# Swapping residues on a nanobody against a DUF721 protein

The target is a DUF721 domain-containing protein from Candidatus Yanofskybacteria, or possibly one domain of it: MFKSLNSRIAKKYGKIAKIQNTNIEIEKSFKSFMTEQFGPVAKNISCTVVYDNKANYAVFKFTNKTAANELSLRINELKRFLDKSGLKIGRIIIQ

The starting binder is a nanobody (VHH), numbered sequentially rather than by an antibody scheme: QVQLQESGGGLVQPGGSLRLSCAASGTTLSGHVLGWYRQAPGKERELVASILSPDIIYYAESVEGRFTISRDNVKNTLYLQMNSLKPEDTAMYYCRDYNTKSWGQGTQVTVSS

Backbone model:
Amino acid sequence: MFKSLNSRIAKKYGKIAKIQNTNIEIEKSFKSFMTEQFGPVAKNISCTVVYDNKANYAVFKFTNKTAANELSLRINELKRFLDKSGLKIGRIIIQ
Amino acid sequence: QVQLQESGGGLVQPGGSLRLSCAASGTTLSGHVLGWYRQAPGKERELVASILSPDIIYYAESVEGRFTISRDNVKNTLYLQMNSLKPEDTAMYYCRDYNTKSWGQGTQVTVSS
Repeated sequence: MFKSLNSRIAKKYGKIAKIQNTNIEIEKSFKSFMTEQFGPVAKNISCTVVYDNKANYAVFKFTNKTAANELSLRINELKRFLDKSGLKIGRIIIQ
Repeated sequence: QVQLQESGGGLVQPGGSLRLSCAASGTTLSGHVLGWYRQAPGKERELVASILSPDIIYYAESVEGRFTISRDNVKNTLYLQMNSLKPEDTAMYYCRDYNTKSWGQGTQVTVSS
């Protein structure tokens, strides 16, 4: 059984918990955002996400420059979308 | 004000071809996500094809291999080349710009012998 810990406050004295890979949670929420913004063509946009938990930033790497440019115009919308999903990301980098 | 105007529809026999155009004014289509939808009488409007770039295109299963979506950014126009047309392709065809959330007024395609 596997739990995400980043969306919850870990109790200092009651639990020791291993932080689940936040990349999976970010990727799921990001795919929903991309479908909302771009429709079904979003399935054909290749993007990888790397999250740095220590520095609290996420890097979105695209193979297509047009897709990267379009996401760059929507960084604030993406950040708000992730925040509503419980994913508070400090900095978003588009490559 | 953004306006999308479709053209190129008409009456064609099965197996025939048509090319639809969607000219835009009030916006530049370059970099936008664009799509063609269709609606047959008594049916819901459905996505036929959409495009972000020449390498990032979606086709509905029912039209893949027969239809080709493309755009000309110089002419600010979206195209749909429709080959091997079937009676079930009969519908009102609409263009959509996802970035501006705009629809055209539609162009009728009728495939009948």

The site spans two stretches of the target. One runs from a helix ending at F38 into a loop carrying P40, V41, N44 and I45. The other runs from N64 into a helix carrying T66, A67 and E70. The binder initially covers the first with framework L47 and parts of all three CDRs, and reaches the second with CDR2 and CDR3.

Every structure and outcome here is computed, with nothing measured at the bench. Each step is compared with the working design, meaning the best so far.

## CDR1 and CDR2 across the F38 to I45 stretch

The first step makes G31->S and V33->I in the binder's CDR1, and the modelled interaction stays about the same. G31 only grazes target T66 and E70, and serine just brushes E70. I33 rests against F38 as valine does. Binder D55 gains a hydrogen bond to target N64, without a net benefit, so the starting sequence remains the working design.

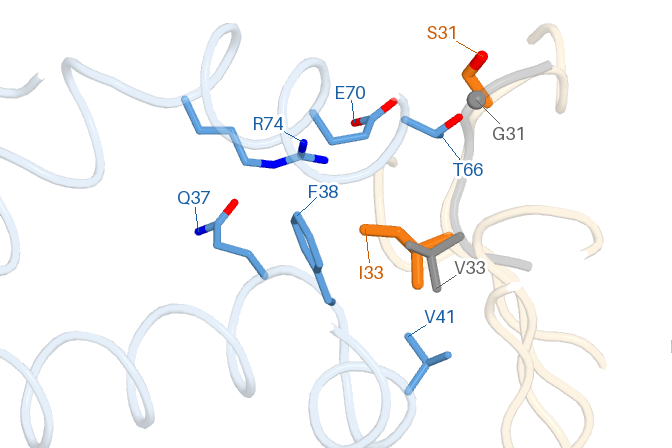
G31->S and V33->I near target F38, T66 and E70, with old side chains gray, new ones orange and target residues blue. In every panel, a dashed line is a polar contact in that particular model; some don't hold up in repeat predictions, and the text doesn't count them.

Next come I56->Y and Y58->I in CDR2, which are computed to be unfavorable. In the working design, I56 lies against target N44, I45 and N64, while Y58 covers P40 and V41. With the aliphatic and aromatic side chains exchanged, the binder has no reliable placement, so there are no new contacts to read. The pair is dropped.

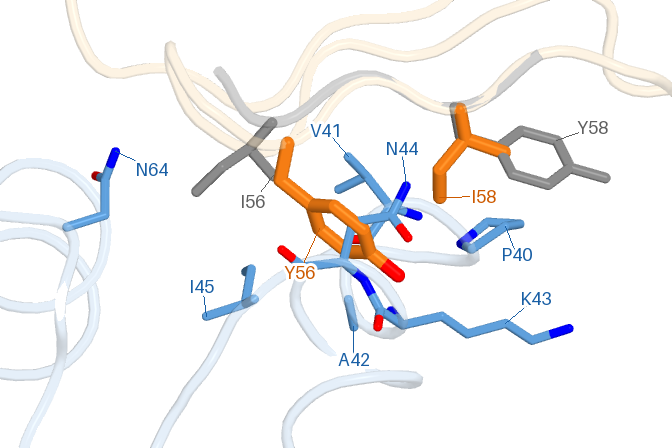
I56->Y and Y58->I laid onto the earlier pose, beside target P40, V41, N44, I45 and N64.

V33->Y on its own leaves predicted binding essentially unchanged. The tyrosine keeps valine's contact with target F38, reaches V41 and hydrogen-bonds to the F38 backbone. The bond from binder D55 to N64 also reappears. Position 33 seems to have room for a ring, but the extra contacts bring no clear gain, and valine stays.

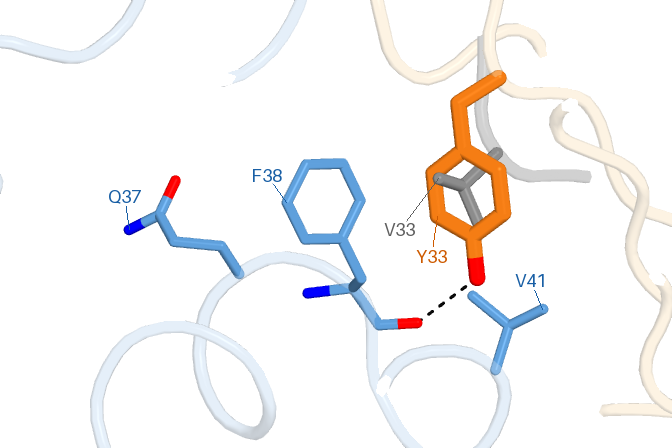
V33->Y beside target Q37, F38 and V41.

With I56->Y and Y58->T, the variant is expected to be a weaker binder. It has no trustworthy pose to set against the original contacts of I56 with target N44, I45 and N64, and of Y58 with P40 and V41. Both variants containing Y56 fall behind, which casts suspicion on that ring, though each also changes position 58. Neither swap is kept.

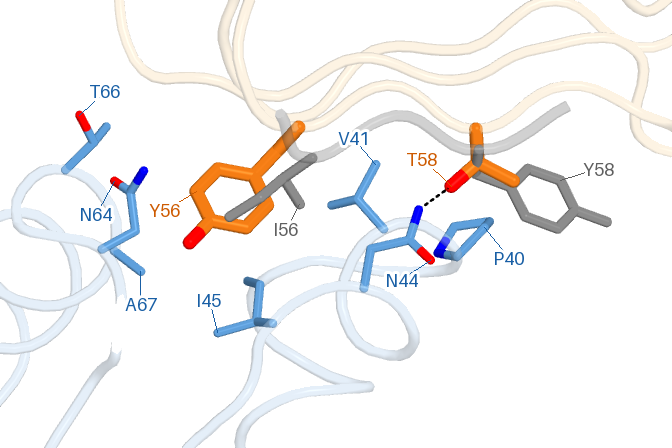
I56->Y and Y58->T near target P40, V41, N44, I45 and N64.

The modelled interaction gets weaker with S50->K and I57->M, also in CDR2. S50 sits just within reach of target V41, and I57 hydrogen-bonds to N44 through its backbone. The variant's position is too uncertain to interpret. Methionine has the same backbone groups, so a long, charged lysine beside a nonpolar patch is the likelier problem, but the pair cannot establish that. Both are discarded.

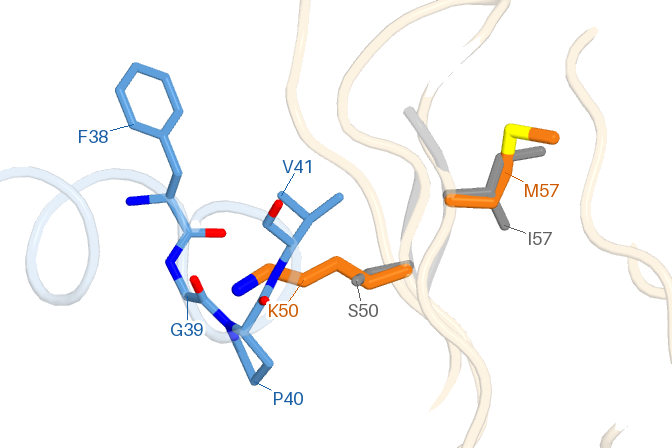
S50->K and I57->M laid onto the earlier pose, near target F38, P40 and V41.

I56->F, made alone, is computed to be unfavorable. The snug placement against target N44, I45 and N64 gives way to no dependable pose. Phenylalanine is hydrophobic too, so the likely issue is shape: a broad, flat ring may not fit where branched isoleucine does. That would also suit both Y56 results. I56 stays.

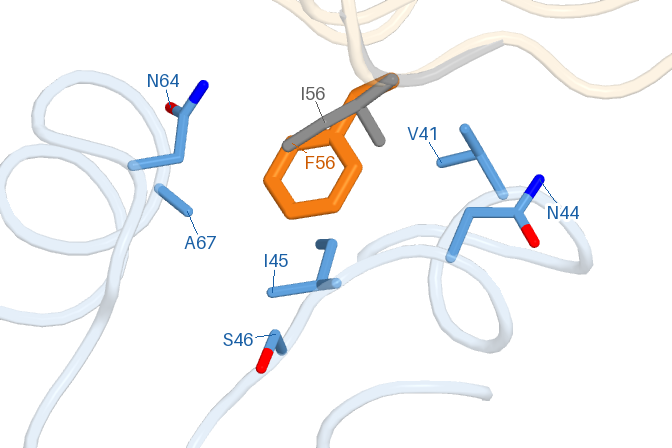
I56->F laid onto the earlier pose, among target V41, N44, I45, N64 and A67.

Combining G31->L with I56->T also gives a weaker predicted binder, and is not adopted. Leucine adds bulk where glycine skims target T66 and E70, while threonine offers less nonpolar surface to the I45 area. The complex is poorly defined, and either swap could be responsible.

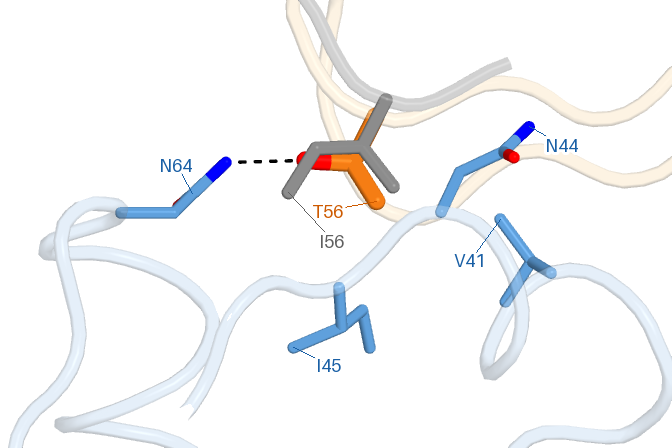
I56->T beside target V41, N44, I45 and N64.

For L52->A with I57->L, the modelled interaction weakens. L52 in CDR2 sits against target I45, T66 and A67, linking the two stretches of the site, and alanine removes most of that side chain. Leucine at 57 could in principle keep the backbone bond to N44. Lost packing at 52 is a reasonable guess, but no convincing pose confirms it, and the working design stands.

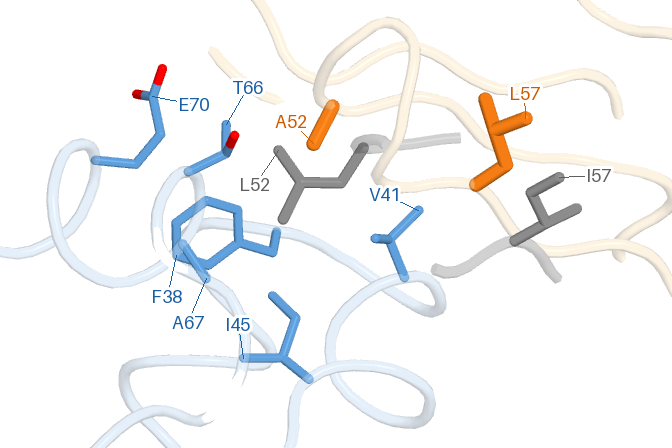
L52->A and I57->L near target I45, T66, A67 and E70.

G31->N with I57->K makes little difference to predicted binding. N31 leans on target T66 more firmly than glycine does, and K57 retains the backbone hydrogen bond to N44. Keeping that bond through such a change in chemistry suggests that position 57 contributes mainly its main chain. The starting sequence is still the working design.

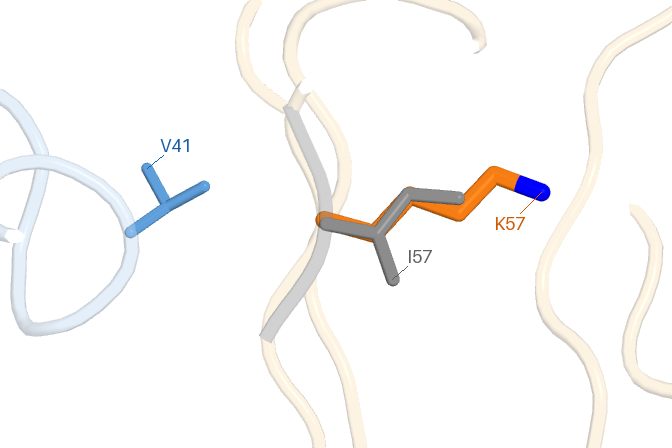
I57->K with target V41.

## Facing the E70 helix

L52->H is computed to be favorable. Where leucine meets target I45, T66 and A67, histidine lies against F38 and E70, a mixed aromatic and acidic setting that plausibly suits a polar ring.

The rest of the interface shifts too. Binder V33 reaches V41, S50 meets P40, and D55 makes a backbone hydrogen bond with N64. Meanwhile S53 loses its bond to N64, I56 leaves N44, and Y58 leaves P40. The gain may come from this reseating as much as from the ring itself. This becomes the working design.

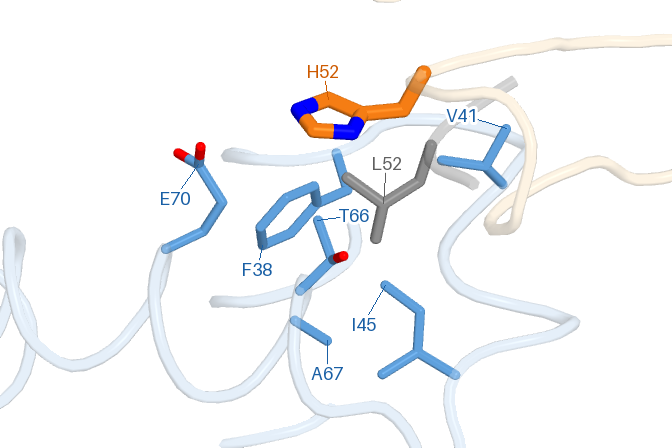
L52->H among target F38, I45, T66, A67 and E70.

The next step pairs G31->H with the reversal H52->L, and the modelled interaction gets stronger. G31 has no consistent contact in the working design. H31 hydrogen-bonds to target E70, rests against E70 and L73, and makes a backbone hydrogen bond with R74. The restored L52 stays against F38 and E70, so that placement does not require histidine at 52. Binder D55 loses its backbone bond to N64, and Y58 loses a contact with K43.

This variant differs from the starting sequence only at 31, so its advantage over the start belongs to H31. It is carried forward.

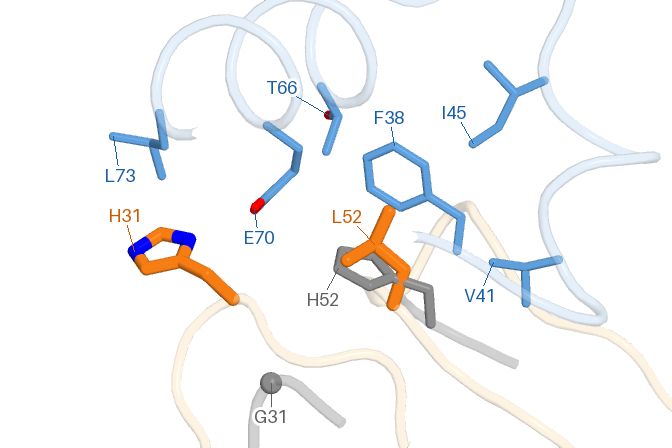
G31->H and H52->L near target F38, T66, E70 and L73.

H31->Y is expected to give a much weaker binder. Histidine's contacts with target E70, L73 and R74 give way to a complex with no settled arrangement. Tyrosine can donate a hydrogen bond, but from the tip of a longer side chain, probably in the wrong place for E70. H31 is retained.

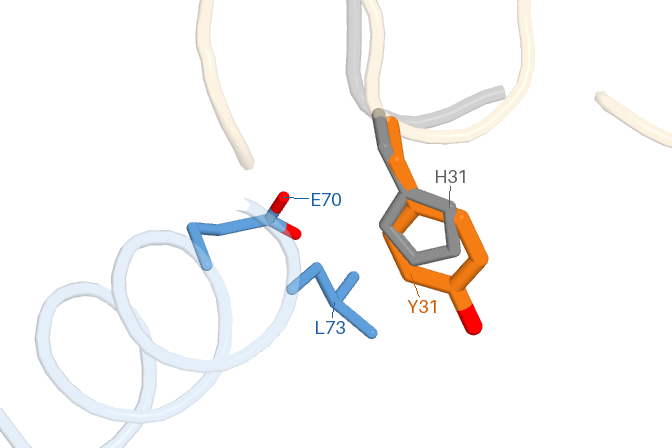
H31->Y beside target E70 and L73.

## The N64 to R74 stretch and the CDR3 edge

D55->Q in CDR2 with Y98->V in CDR3 comes out roughly neutral in the prediction. D55 hydrogen-bonds to target N64 and T66, which glutamine only brushes. Y98 lies over G39 and P40, whereas valine makes glancing contacts from E36 to P40. Both positions loosen, and the contacts do not explain why this costs so little. The working design keeps D55 and Y98.

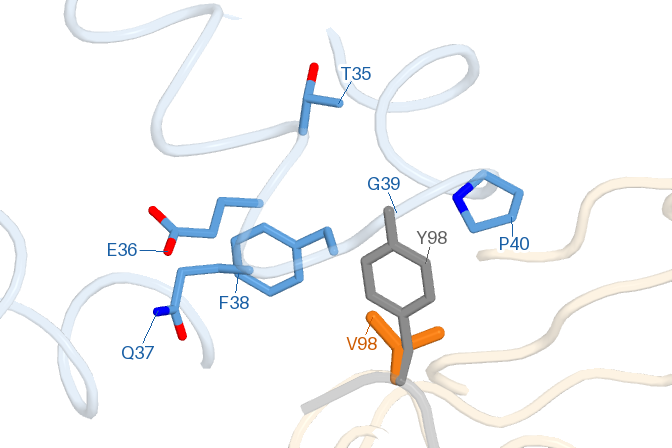
Y98->V beside target residues T35 through P40.

With H31->F, the modelled interaction gets far weaker. Phenylalanine only skims target E70 and R74, losing histidine's hydrogen bonds and its contact with L73. This ring has no polar group to offer a carboxylate, so aromatic surface alone appears insufficient here. The swap is set aside.

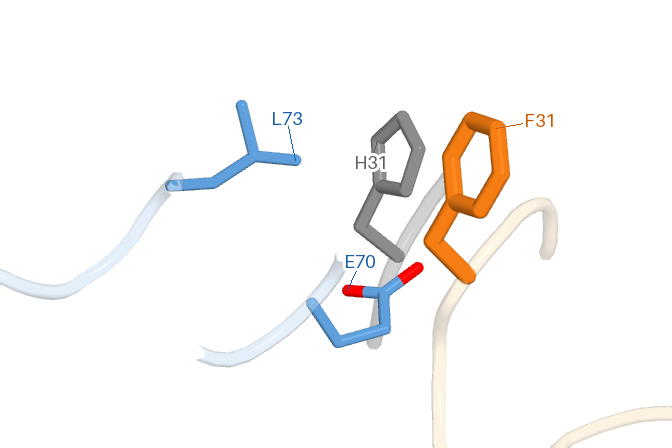
H31->F beside target E70 and L73.

D55->H together with N99->H is computed to be strongly unfavorable. D55 gives up its bonds to target N64 and T66, N99 in CDR3 loses its light touch on Q37 and R74, and neither histidine finds a lasting partner. The disruption spreads: binder H31 loses its bond to E70, V33 leaves V41, and S50 leaves P40. The added bulk may unseat the binder, though the two swaps cannot be separated. Neither is kept.

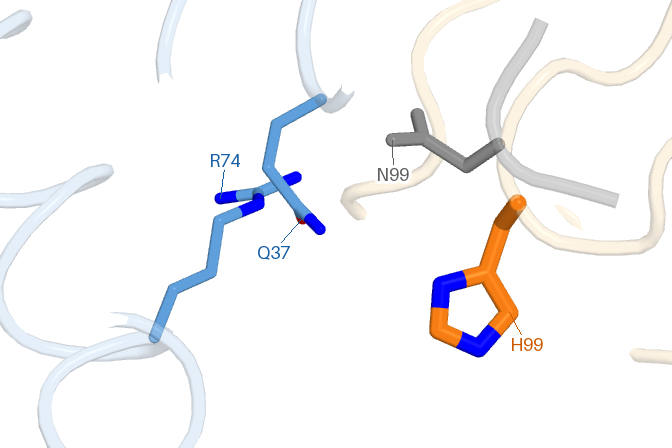
N99->H near target Q37 and R74.

H31->R yields a weaker predicted binder. A positive charge looks attractive beside target E70, yet arginine only grazes E70, L73 and R74, and binder V33 loses V41. Taken with tyrosine and phenylalanine, this suggests that position 31 rewards a compact ring with a well-placed polar atom. Histidine stays.

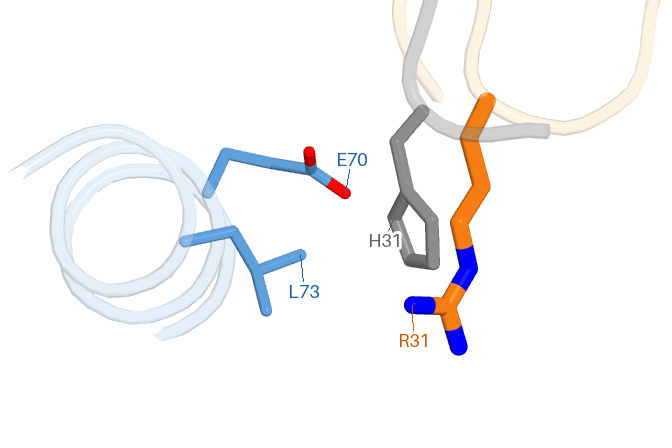
H31->R beside target E70 and L73.

S53->R and Y58->A in CDR2 make the modelled interaction stronger. Serine hardly reaches target T66, while R53 lies along T66 and E70 and forms a salt bridge with E70. A58 keeps tyrosine's contact with V41 but gives up P40. Elsewhere, binder Y98 gains Q37 and I56 loses N64.

The salt bridge is an appealing explanation, but removing the tyrosine may also let the binder settle, and neither swap is tested alone. Both are carried forward.

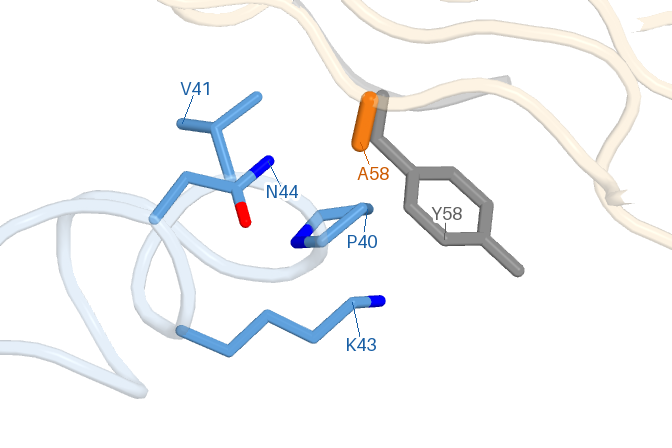
Y58->A beside target P40, V41, K43 and N44.

## The whole interface

The best design overall carries G31->H, S53->R and Y58->A: QVQLQESGGGLVQPGGSLRLSCAASGTTLSHHVLGWYRQAPGKERELVASILRPDIIAYAESVEGRFTISRDNVKNTLYLQMNSLKPEDTAMYYCRDYNTKSWGQGTQVTVSS

It is expected to be a much stronger binder than the starting nanobody, although confidence in its modelled interface is only moderate.

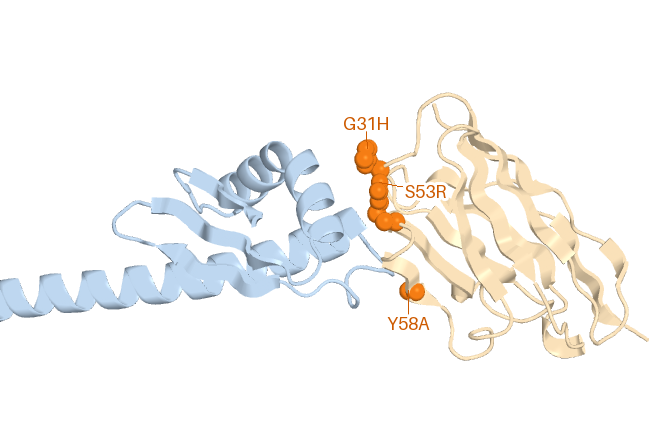
The final complex, with the target pale blue, the binder pale orange and side chains that differ from the start as orange spheres.

## What this target wants

The predictions favor polar partners around target E70. Binder position 31 does best with histidine, which bonds to E70 while lying against L73. Tyrosine, phenylalanine and arginine are poor substitutes. Arginine at 53 supplies a salt bridge to the same glutamate, with the caveat that its benefit is seen only alongside A58.

Over the nonpolar surface, the predictions favor mostly aliphatic side chains: V33 on target F38 and V41, L52 on F38, L47 on P40, and I56 on V41, I45 and A67. Position 33 tolerates larger residues and 52 accepts histidine, while 58 can be as small as alanine in the company of R53. Aromatic rings at 56 are best avoided, and the paired swaps give reason for caution about shrinking 52 or 56, or putting lysine at 50 beside P40.

At the edges, binder D55 bonds to target N64 and T66, the backbone of 57 holds N44, and Y98 and N99 bond to the backbone of T35 and Q37. The predictions allow some freedom in the side chains at 55, 57 and 98, but disfavor histidines at 55 and 99 together.